# Designing a minibinder for tubulin-specific chaperone A

Target, tubulin-specific chaperone A from Anaeramoeba flamelloides (possibly a single domain): MSNSVKQIRIKTGACKRLYKEKKYYEMEATKQENKIKELRNKNTDQYTINKQEEILQETRSMIPDCVNRLENYYEGLVELVENERENAEVNQTTQYKDALEIIEEVKQLFD

Starting binder, 76 residues: QSKFFSLRLPFPALDDEAYDKAIRRFRRFVREVDILGDPRQARKARSAYREFMREADDALENGSDDTVIEFTVVVD

Structure prediction before any mutation:
Amino acid sequence: MSNSVKQIRIKTGACKRLYKEKKYYEMEATKQENKIKELRNKNTDQYTINKQEEILQETRSMIPDCVNRLENYYEGLVELVENERENAEVNQTTQYKDALEIIEEVKQLFD
Amino acid sequence: QSKFFSLRLPFPALDDEAYDKAIRRFRRFVREVDILGDPRQARKARSAYREFMREADDALENGSDDTVIEFTVVVD
């Protein structure tokens, strides 16, 4: 496997994992928001609600971290793909095609 | 109350399945810590999780057939 193909595979994998992590924490934040809403409806004490709100903020903080790391891998992957666009030894590989798919999937986050 | 988490992830299990299993275990630990209701412990667990993610990325980029990620965290 060429170094270019290996680097494409690595960055593709990182993009896929970080995108899944972003979606996971978005879902977790929604669950925690709903939990807090239920606690308020049950007239739970304010000290407990404040603690849950702080935990929600910790969950939310994970999302920017994922996006920042995803952006770095995404930019590197786009560069690799462009550099190899005319290279048949690379552009016909499954790794290259998978990279195009993940680039298209996450592209909107960075427009 | 203290919570303890330990993980040993052999590389070159570079496949998504091994990584996903490790991540699910760590996510479970973070949720268990959240149940304690202490934001300081929740922050520590998430900091450890981010550090694990960085180690996993480094192993994928630089790892060999013999690479093993060992990770341990205590939240007090």

The site is a helical surface of the target, mixing charged side chains such as Arg17, Glu21, Glu58 and Arg69 with Ile55, Met62 and several tyrosines. Facing it are binder helix 1 (including positions 16–34) and helix 2 (including 39–61). All structures and binding effects here are computed, not measured in a laboratory.

Each step modifies the best design so far and is compared with it. Residues belong to the binder unless marked as the target's.

## Step 1: p.Arg27Met, p.Asp38His

Problem: Arg27 forms a salt bridge with target Glu21 and packs against Tyr24, while Asp38, in a loop, grazes target Ile55. What happens when both lose their charge?

Solution: Predicted affinity falls sharply, and no reliable pose emerges. Losing the salt bridge may contribute, though neither substitution is tested alone.

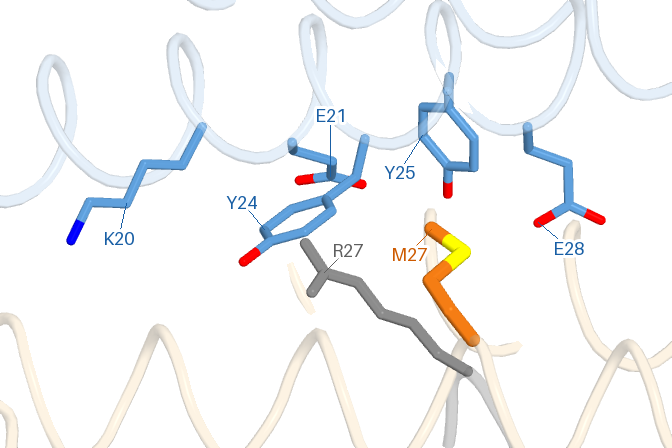
The p.Arg27Met site near target Glu21 and Tyr24, with the old side chain gray, the new one orange and target residues blue. Each close-up shows one of several predicted models, with close polar atoms joined by dashes; the text follows the consensus of the predictions, so the two can differ.

## Step 2: p.Asp34Glu, p.Glu61Tyr

Problem: Asp34 hydrogen-bonds to target Gln32 and rests on Ile55; Glu61 brushes target Ile10. How do larger side chains fare?

Solution: They are predicted to destabilize the complex greatly, leaving its arrangement uncertain. Glutamate may overreach the hydrogen bond, or tyrosine may fit poorly.

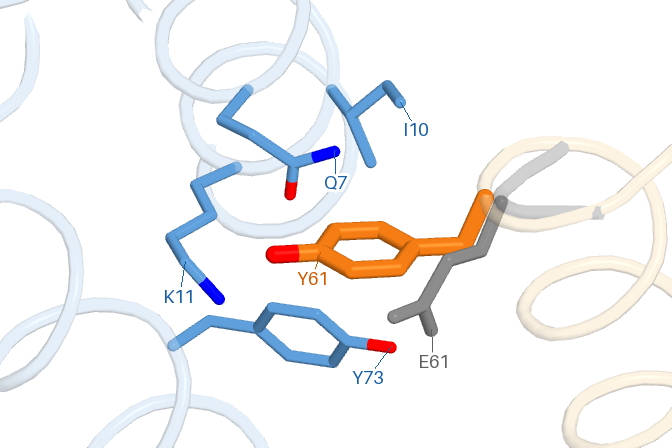
Substitution p.Glu61Tyr, overlaid on the earlier pose near target Ile10, Lys11 and Tyr73.

## Step 3: p.Arg46Tyr, p.Arg50Asn

Problem: Arg46 lies against target Glu58, Thr59 and Met62, hydrogen-bonding to Thr59. Arg50 packs on target Met62 and Asp65. What do neutral replacements do?

Solution: Predicted affinity drops steeply, with no dependable pose. Long, positive side chains probably suit this acidic stretch better.

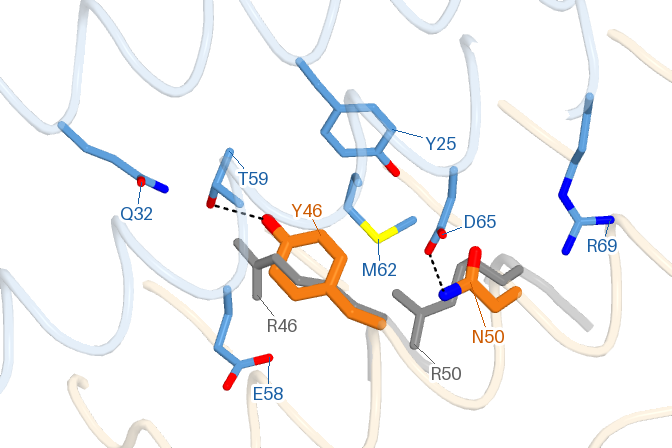
Substitutions p.Arg46Tyr and p.Arg50Asn near target Glu58, Met62 and Asp65.

## Step 4: p.Arg31Lys, p.Asp34Pro, p.Leu60Met

Problem: Arg31 hydrogen-bonds to target Tyr24, Asp34 does so to target Gln32, and Leu60 skims target Ile10 and Arg17. What follows from replacing them?

Solution: Predicted affinity is much lower and the binder's placement unresolved. Proline is a plausible cause, since it lacks the backbone NH that helices use.

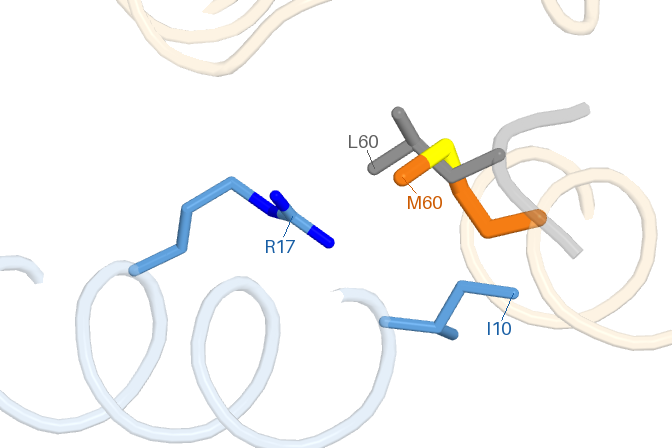
Substitution p.Leu60Met beside target Ile10 and Arg17.

## Step 5: p.Lys21Phe, p.Pro39Asp, p.Met53Leu

Problem: Lys21 has no steady partner. Pro39 nestles against target Lys51, Glu54 and Ile55, while Met53 touches target Glu21 and hydrogen-bonds through its backbone to Arg69. How does the complex respond?

Solution: It is predicted to be strongly destabilized, without a trustworthy pose. Aspartate may sacrifice proline's packing and repel target Glu54.

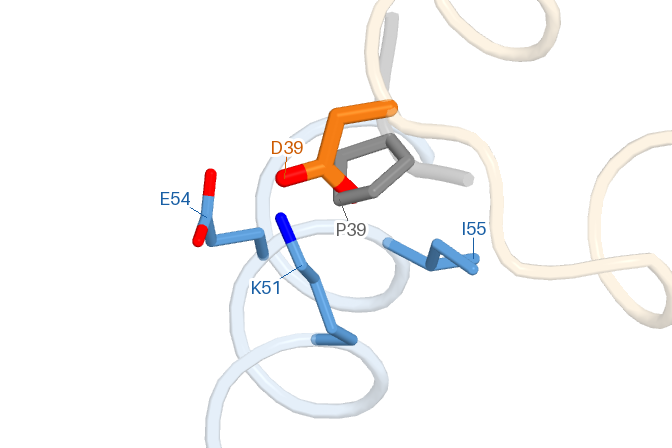
Substitution p.Pro39Asp, overlaid on the earlier pose beside target Lys51, Glu54 and Ile55.

## Step 6: p.Arg31Tyr, p.Arg46Phe, p.Glu61Ala

Problem: Arg31 and Arg46 hydrogen-bond to target Tyr24 and Thr59, respectively; Glu61 grazes target Ile10. What do two rings and an alanine offer?

Solution: Predicted affinity falls a long way. Tyr31 packs on target Tyr24 and Glu28, Phe46 on target Glu58 and Met62, and Ala61 has no lasting contact. Both hydrogen bonds vanish, as does Arg43's salt bridge to target Glu58. Packing apparently cannot compensate.

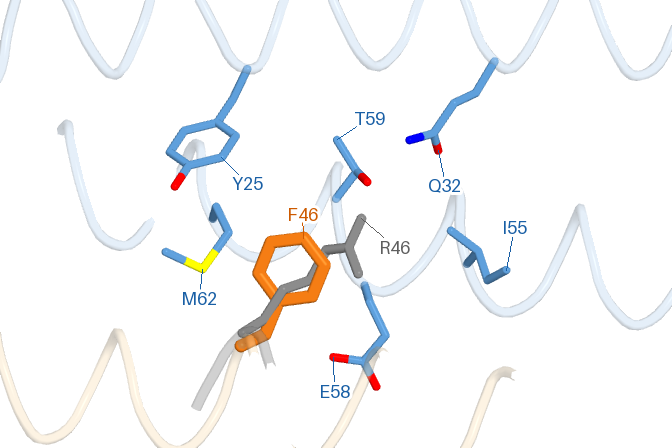
Substitution p.Arg46Phe near target Glu58, Thr59 and Met62.

## Step 7: p.Arg46Ala, p.Tyr49Leu

Problem: Tyr49 hydrogen-bonds to target Glu21 and packs on Tyr25 and Met62, which Arg46 also touches. What if both become smaller and nonpolar?

Solution: The pair is predicted to destabilize the complex severely, and no clear pose forms. Both hydrogen-bonding groups are gone, probably along with central packing.

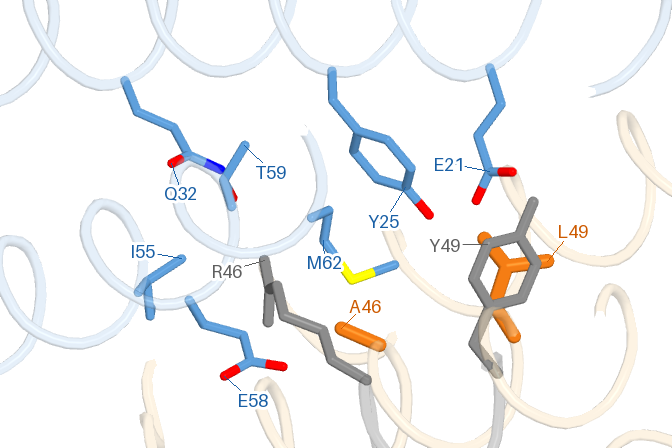
Substitutions p.Arg46Ala and p.Tyr49Leu near target Glu21, Tyr25 and Met62.

## Step 8: p.Asp34Ala, p.Arg50Thr, p.Asp57His

Problem: Asp34 contacts target Gln32, Arg50 contacts target Met62 and Asp65, and Asp57 forms salt bridges with target Arg17 and Arg69. What does removing these charges do?

Solution: Predicted affinity falls heavily. The binder shifts: Ala34 loses contact, Thr50 only brushes target Met62, and His57 rests on target Arg17 and Leu18. Losses spread along the interface may add up.

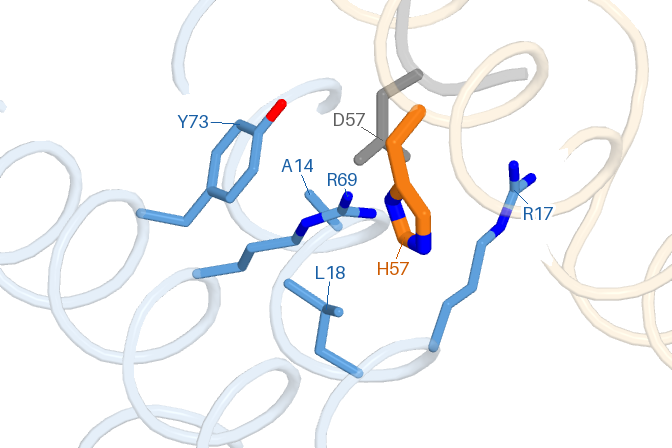
Substitution p.Asp57His near target Arg17, Leu18 and Arg69.

## Step 9: p.Tyr19Ile, p.Glu51Arg

Problem: Tyr19 packs on target Arg17, and Glu51 has no steady partner. Which way does predicted affinity move?

Solution: It rises, and both substitutions are carried forward. Ile19 only grazes target Arg17 and Arg51 gains no partner, so the contacts do not explain the improvement.

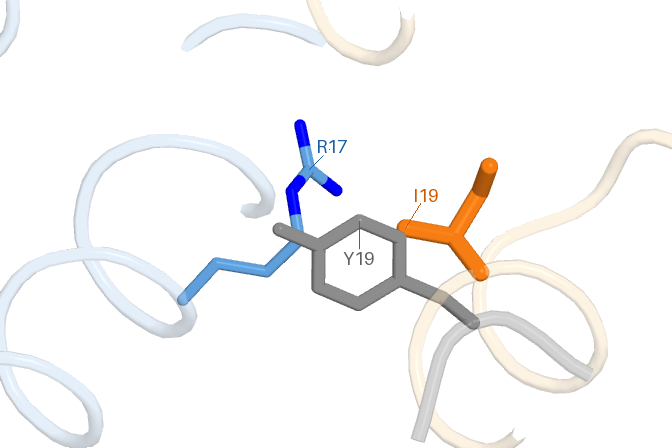
Substitution p.Tyr19Ile beside target Arg17.

## Step 10: p.Arg43Glu, p.Tyr49Asn, p.Glu61Gln

Problem: Arg43 pairs with target Glu58, Tyr49 packs on target Glu21, Tyr25 and Met62, and Glu61 now rests on target Ile10. How do these polar replacements fare?

Solution: Predicted affinity plunges. In a shifted pose, Gln61 hydrogen-bonds to target Tyr73, but Glu43 loses contact and Asn49 scarcely reaches target Tyr25. Charge repulsion and lost aromatic packing are likely contributors.

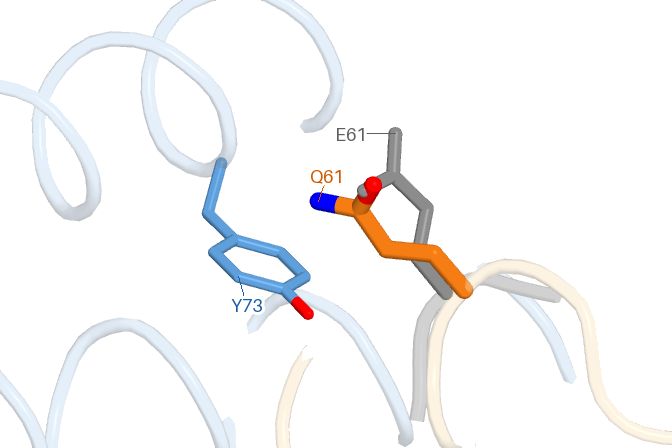
Substitution p.Glu61Gln near target Tyr73, with the old binder overlaid on the new pose.

## Step 11: p.Ile23Tyr, p.Arg54Glu, p.Asp57Thr

Problem: Ile23 grazes target Arg17. Arg54 pairs with target Asp65 but sits near the like-charged Arg69. Asp57 bridges target Arg17 and Arg69. What does this combination do?

Solution: It is predicted to stabilize the complex, and all three substitutions are kept. Tyr23 packs on target Arg17 and Glu21, Glu54 pairs with target Arg69, and Thr57 rests on target Ala14 and Tyr73. Asp16 and Asp20 gain salt bridges to target Arg9 and Arg17, respectively. Better charge matching and added packing may share the credit.

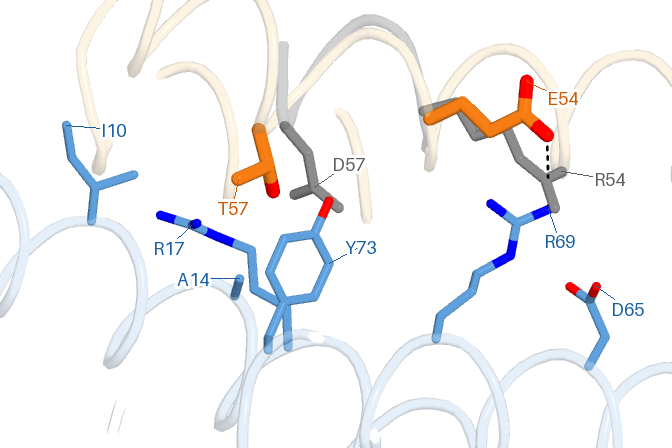
Substitutions p.Asp57Thr and p.Arg54Glu near target Ala14, Arg69 and Tyr73.

## Step 12: p.Tyr23Phe, p.Ala42Met, p.Leu60Asp

Problem: Tyr23 lies on target Arg17 and Glu21, Ala42 skims target Ile55, and Leu60 packs on target Ile10. What is the effect of exchanging them?

Solution: Predicted affinity falls. The pose shifts, placing Phe23 on target Glu21 and Tyr24, Met42 on target Glu58, and Asp60 in a salt bridge with target Arg9. Asp16 and Asp20 lose their bridges to target Arg17, which may outweigh the new contacts.

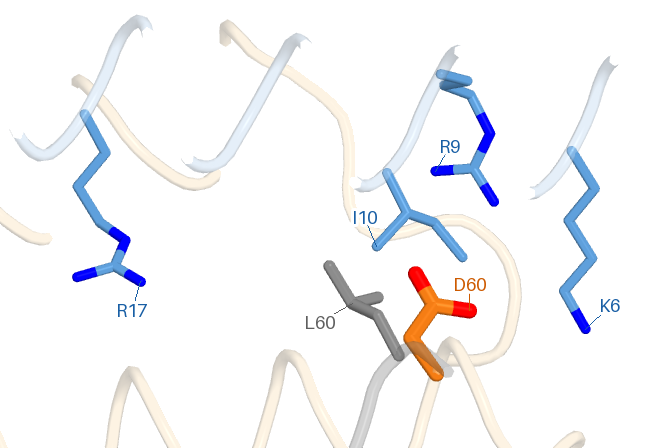
Substitution p.Leu60Asp near target Lys6, Arg9 and Ile10.

## Step 13: p.Arg24Glu, p.Pro39Leu, p.Arg50Leu

Problem: Arg24 has no steady partner, Pro39 touches target Lys51, Glu54 and Ile55, and Arg50 now bonds to target Ser61 and Asp65. How do an acid and two leucines perform?

Solution: They are predicted to destabilize the complex greatly. Glu24 stays unpaired, Leu39 loses target Lys51, and Leu50 packs on target Met62 and Arg69. Leucine's inability to make Arg50's polar bonds probably contributes.

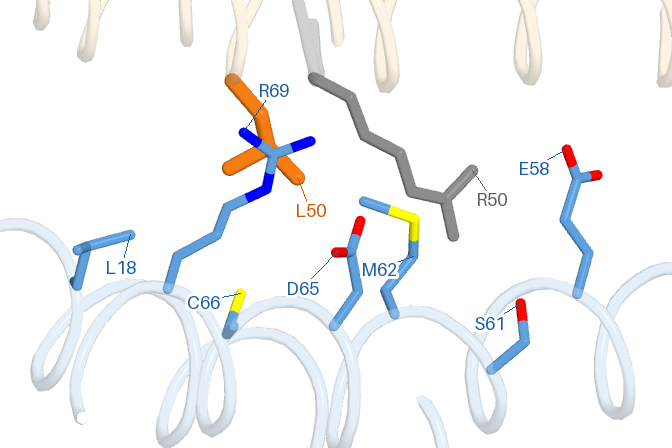
Substitution p.Arg50Leu near target Ser61, Met62, Asp65 and Arg69.

## Step 14: p.Arg46His, p.Met53Ser

Problem: Arg46 hydrogen-bonds to target Thr59 and the Glu58 backbone, and Met53 packs on target Arg69. What do shorter polar residues achieve?

Solution: Predicted affinity drops far. Ser53 hydrogen-bonds to target Arg69, but His46 merely packs on target Glu58, and Arg27 and Arg43 lose their salt bridges. Histidine seems to lack arginine's reach.

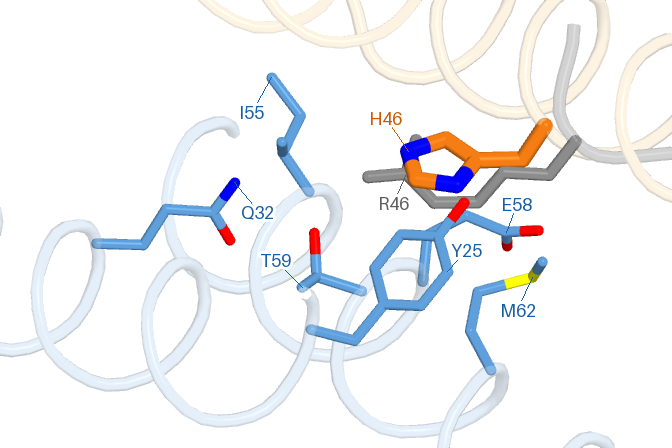
Substitution p.Arg46His near target Glu58, Thr59 and Met62.

## Step 15: p.Arg24Glu, p.Arg31Ala

Problem: Arg24 lacks a steady partner, while Arg31 now forms a salt bridge with target Glu28. What happens without these two arginines?

Solution: Predicted affinity is essentially unchanged, and the variant is not adopted. Glu24 pairs with target Lys20, while Ala31 brushes target Tyr24. One bridge may offset the other, or both may matter little.

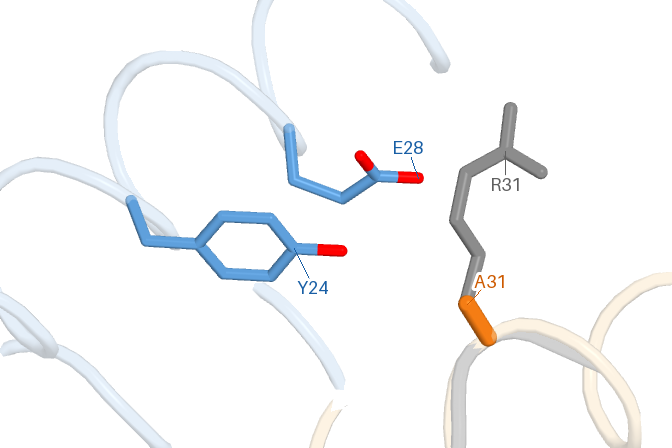
Substitution p.Arg31Ala near target Tyr24 and Glu28.

## Step 16: p.Ile19Met, p.Asp34Ser, p.Met53Gln

Problem: Ile19 now packs on target Arg17, Asp34 hydrogen-bonds to target Gln32, and Met53 rests on target Arg69. How does the complex take these changes?

Solution: A large destabilization is predicted. Met19 retains its packing, Ser34 loses its hydrogen bond, and Gln53 turns to target Glu21. Arg50 ends up near target Arg69, possibly adding repulsion.

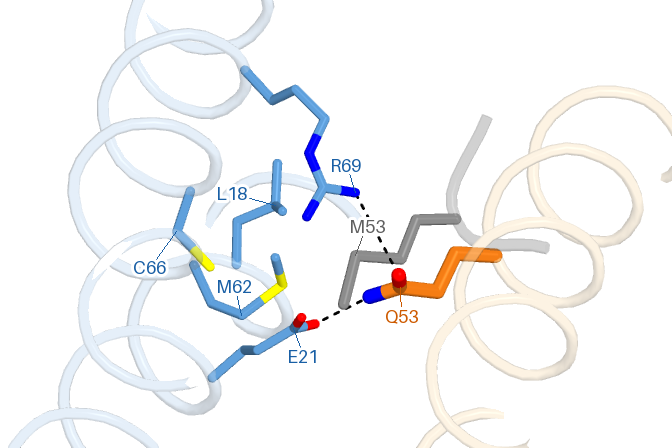
Substitution p.Met53Gln near target Glu21 and Arg69.

## Step 17: p.Arg50Met, p.Leu60His, p.Glu61Arg

Problem: Arg50 bonds to target Ser61 and Asp65. Leu60 and Glu61 touch target Ile10, and Glu61 also pairs with target Lys11. Where does predicted affinity go?

Solution: It falls steeply, with no credible pose. Methionine cannot form a salt bridge, and Arg61 may repel target Lys11.

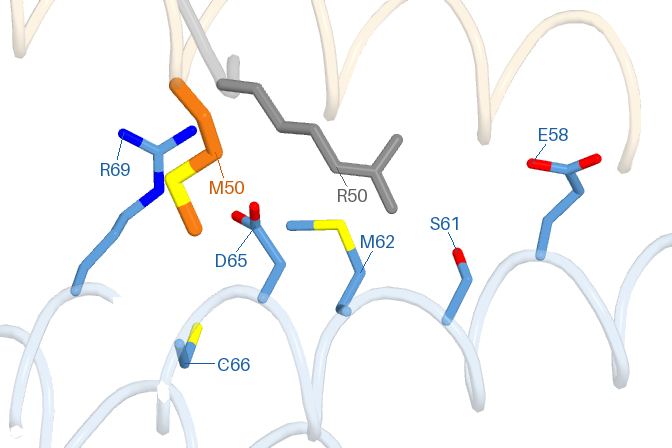
Substitution p.Arg50Met, overlaid on the earlier pose near target Ser61, Met62 and Asp65.

## The final design

The best design comes from step 11: QSKFFSLRLPFPALDDEAIDKAYRRFRRFVREVDILGDPRQARKARSAYRRFMEEATDALENGSDDTVIEFTVVVD

It carries p.Tyr19Ile, p.Ile23Tyr, p.Glu51Arg, p.Arg54Glu and p.Asp57Thr. Its predicted affinity is far above that of the start, and its interface is modelled with confidence.

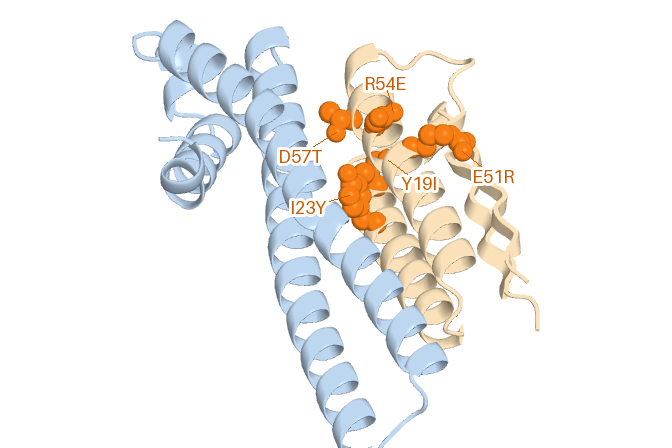
The final complex, with the target pale blue, the binder pale orange and side chains that differ from the start as orange spheres.

## What this target wants

Substitutions were always tested in groups, so preferences at single positions are inferences.

The predictions favor arginines at 43, 46 and 50 along the target's acidic stretch from Glu58 to Asp65, and at 27 opposite target Glu21. They favor acids at 16, 20, 54 and 61, facing target Arg9, Arg17, Arg69 and Lys11.

Packing comes from Tyr49 on target Tyr25 and Met62, Tyr23 on target Arg17, Met53 on target Arg69, Thr57 on target Ala14 and Tyr73, and Leu60 on target Ile10. Asp34 and Pro39 hold the end near target Gln32 and Ile55. Positions 24 and 31 appear more tolerant.

The predictions disfavor placing like charges together, trading the central arginines for short or nonpolar residues, shrinking Tyr49, and replacing Asp34, Pro39 or Met53.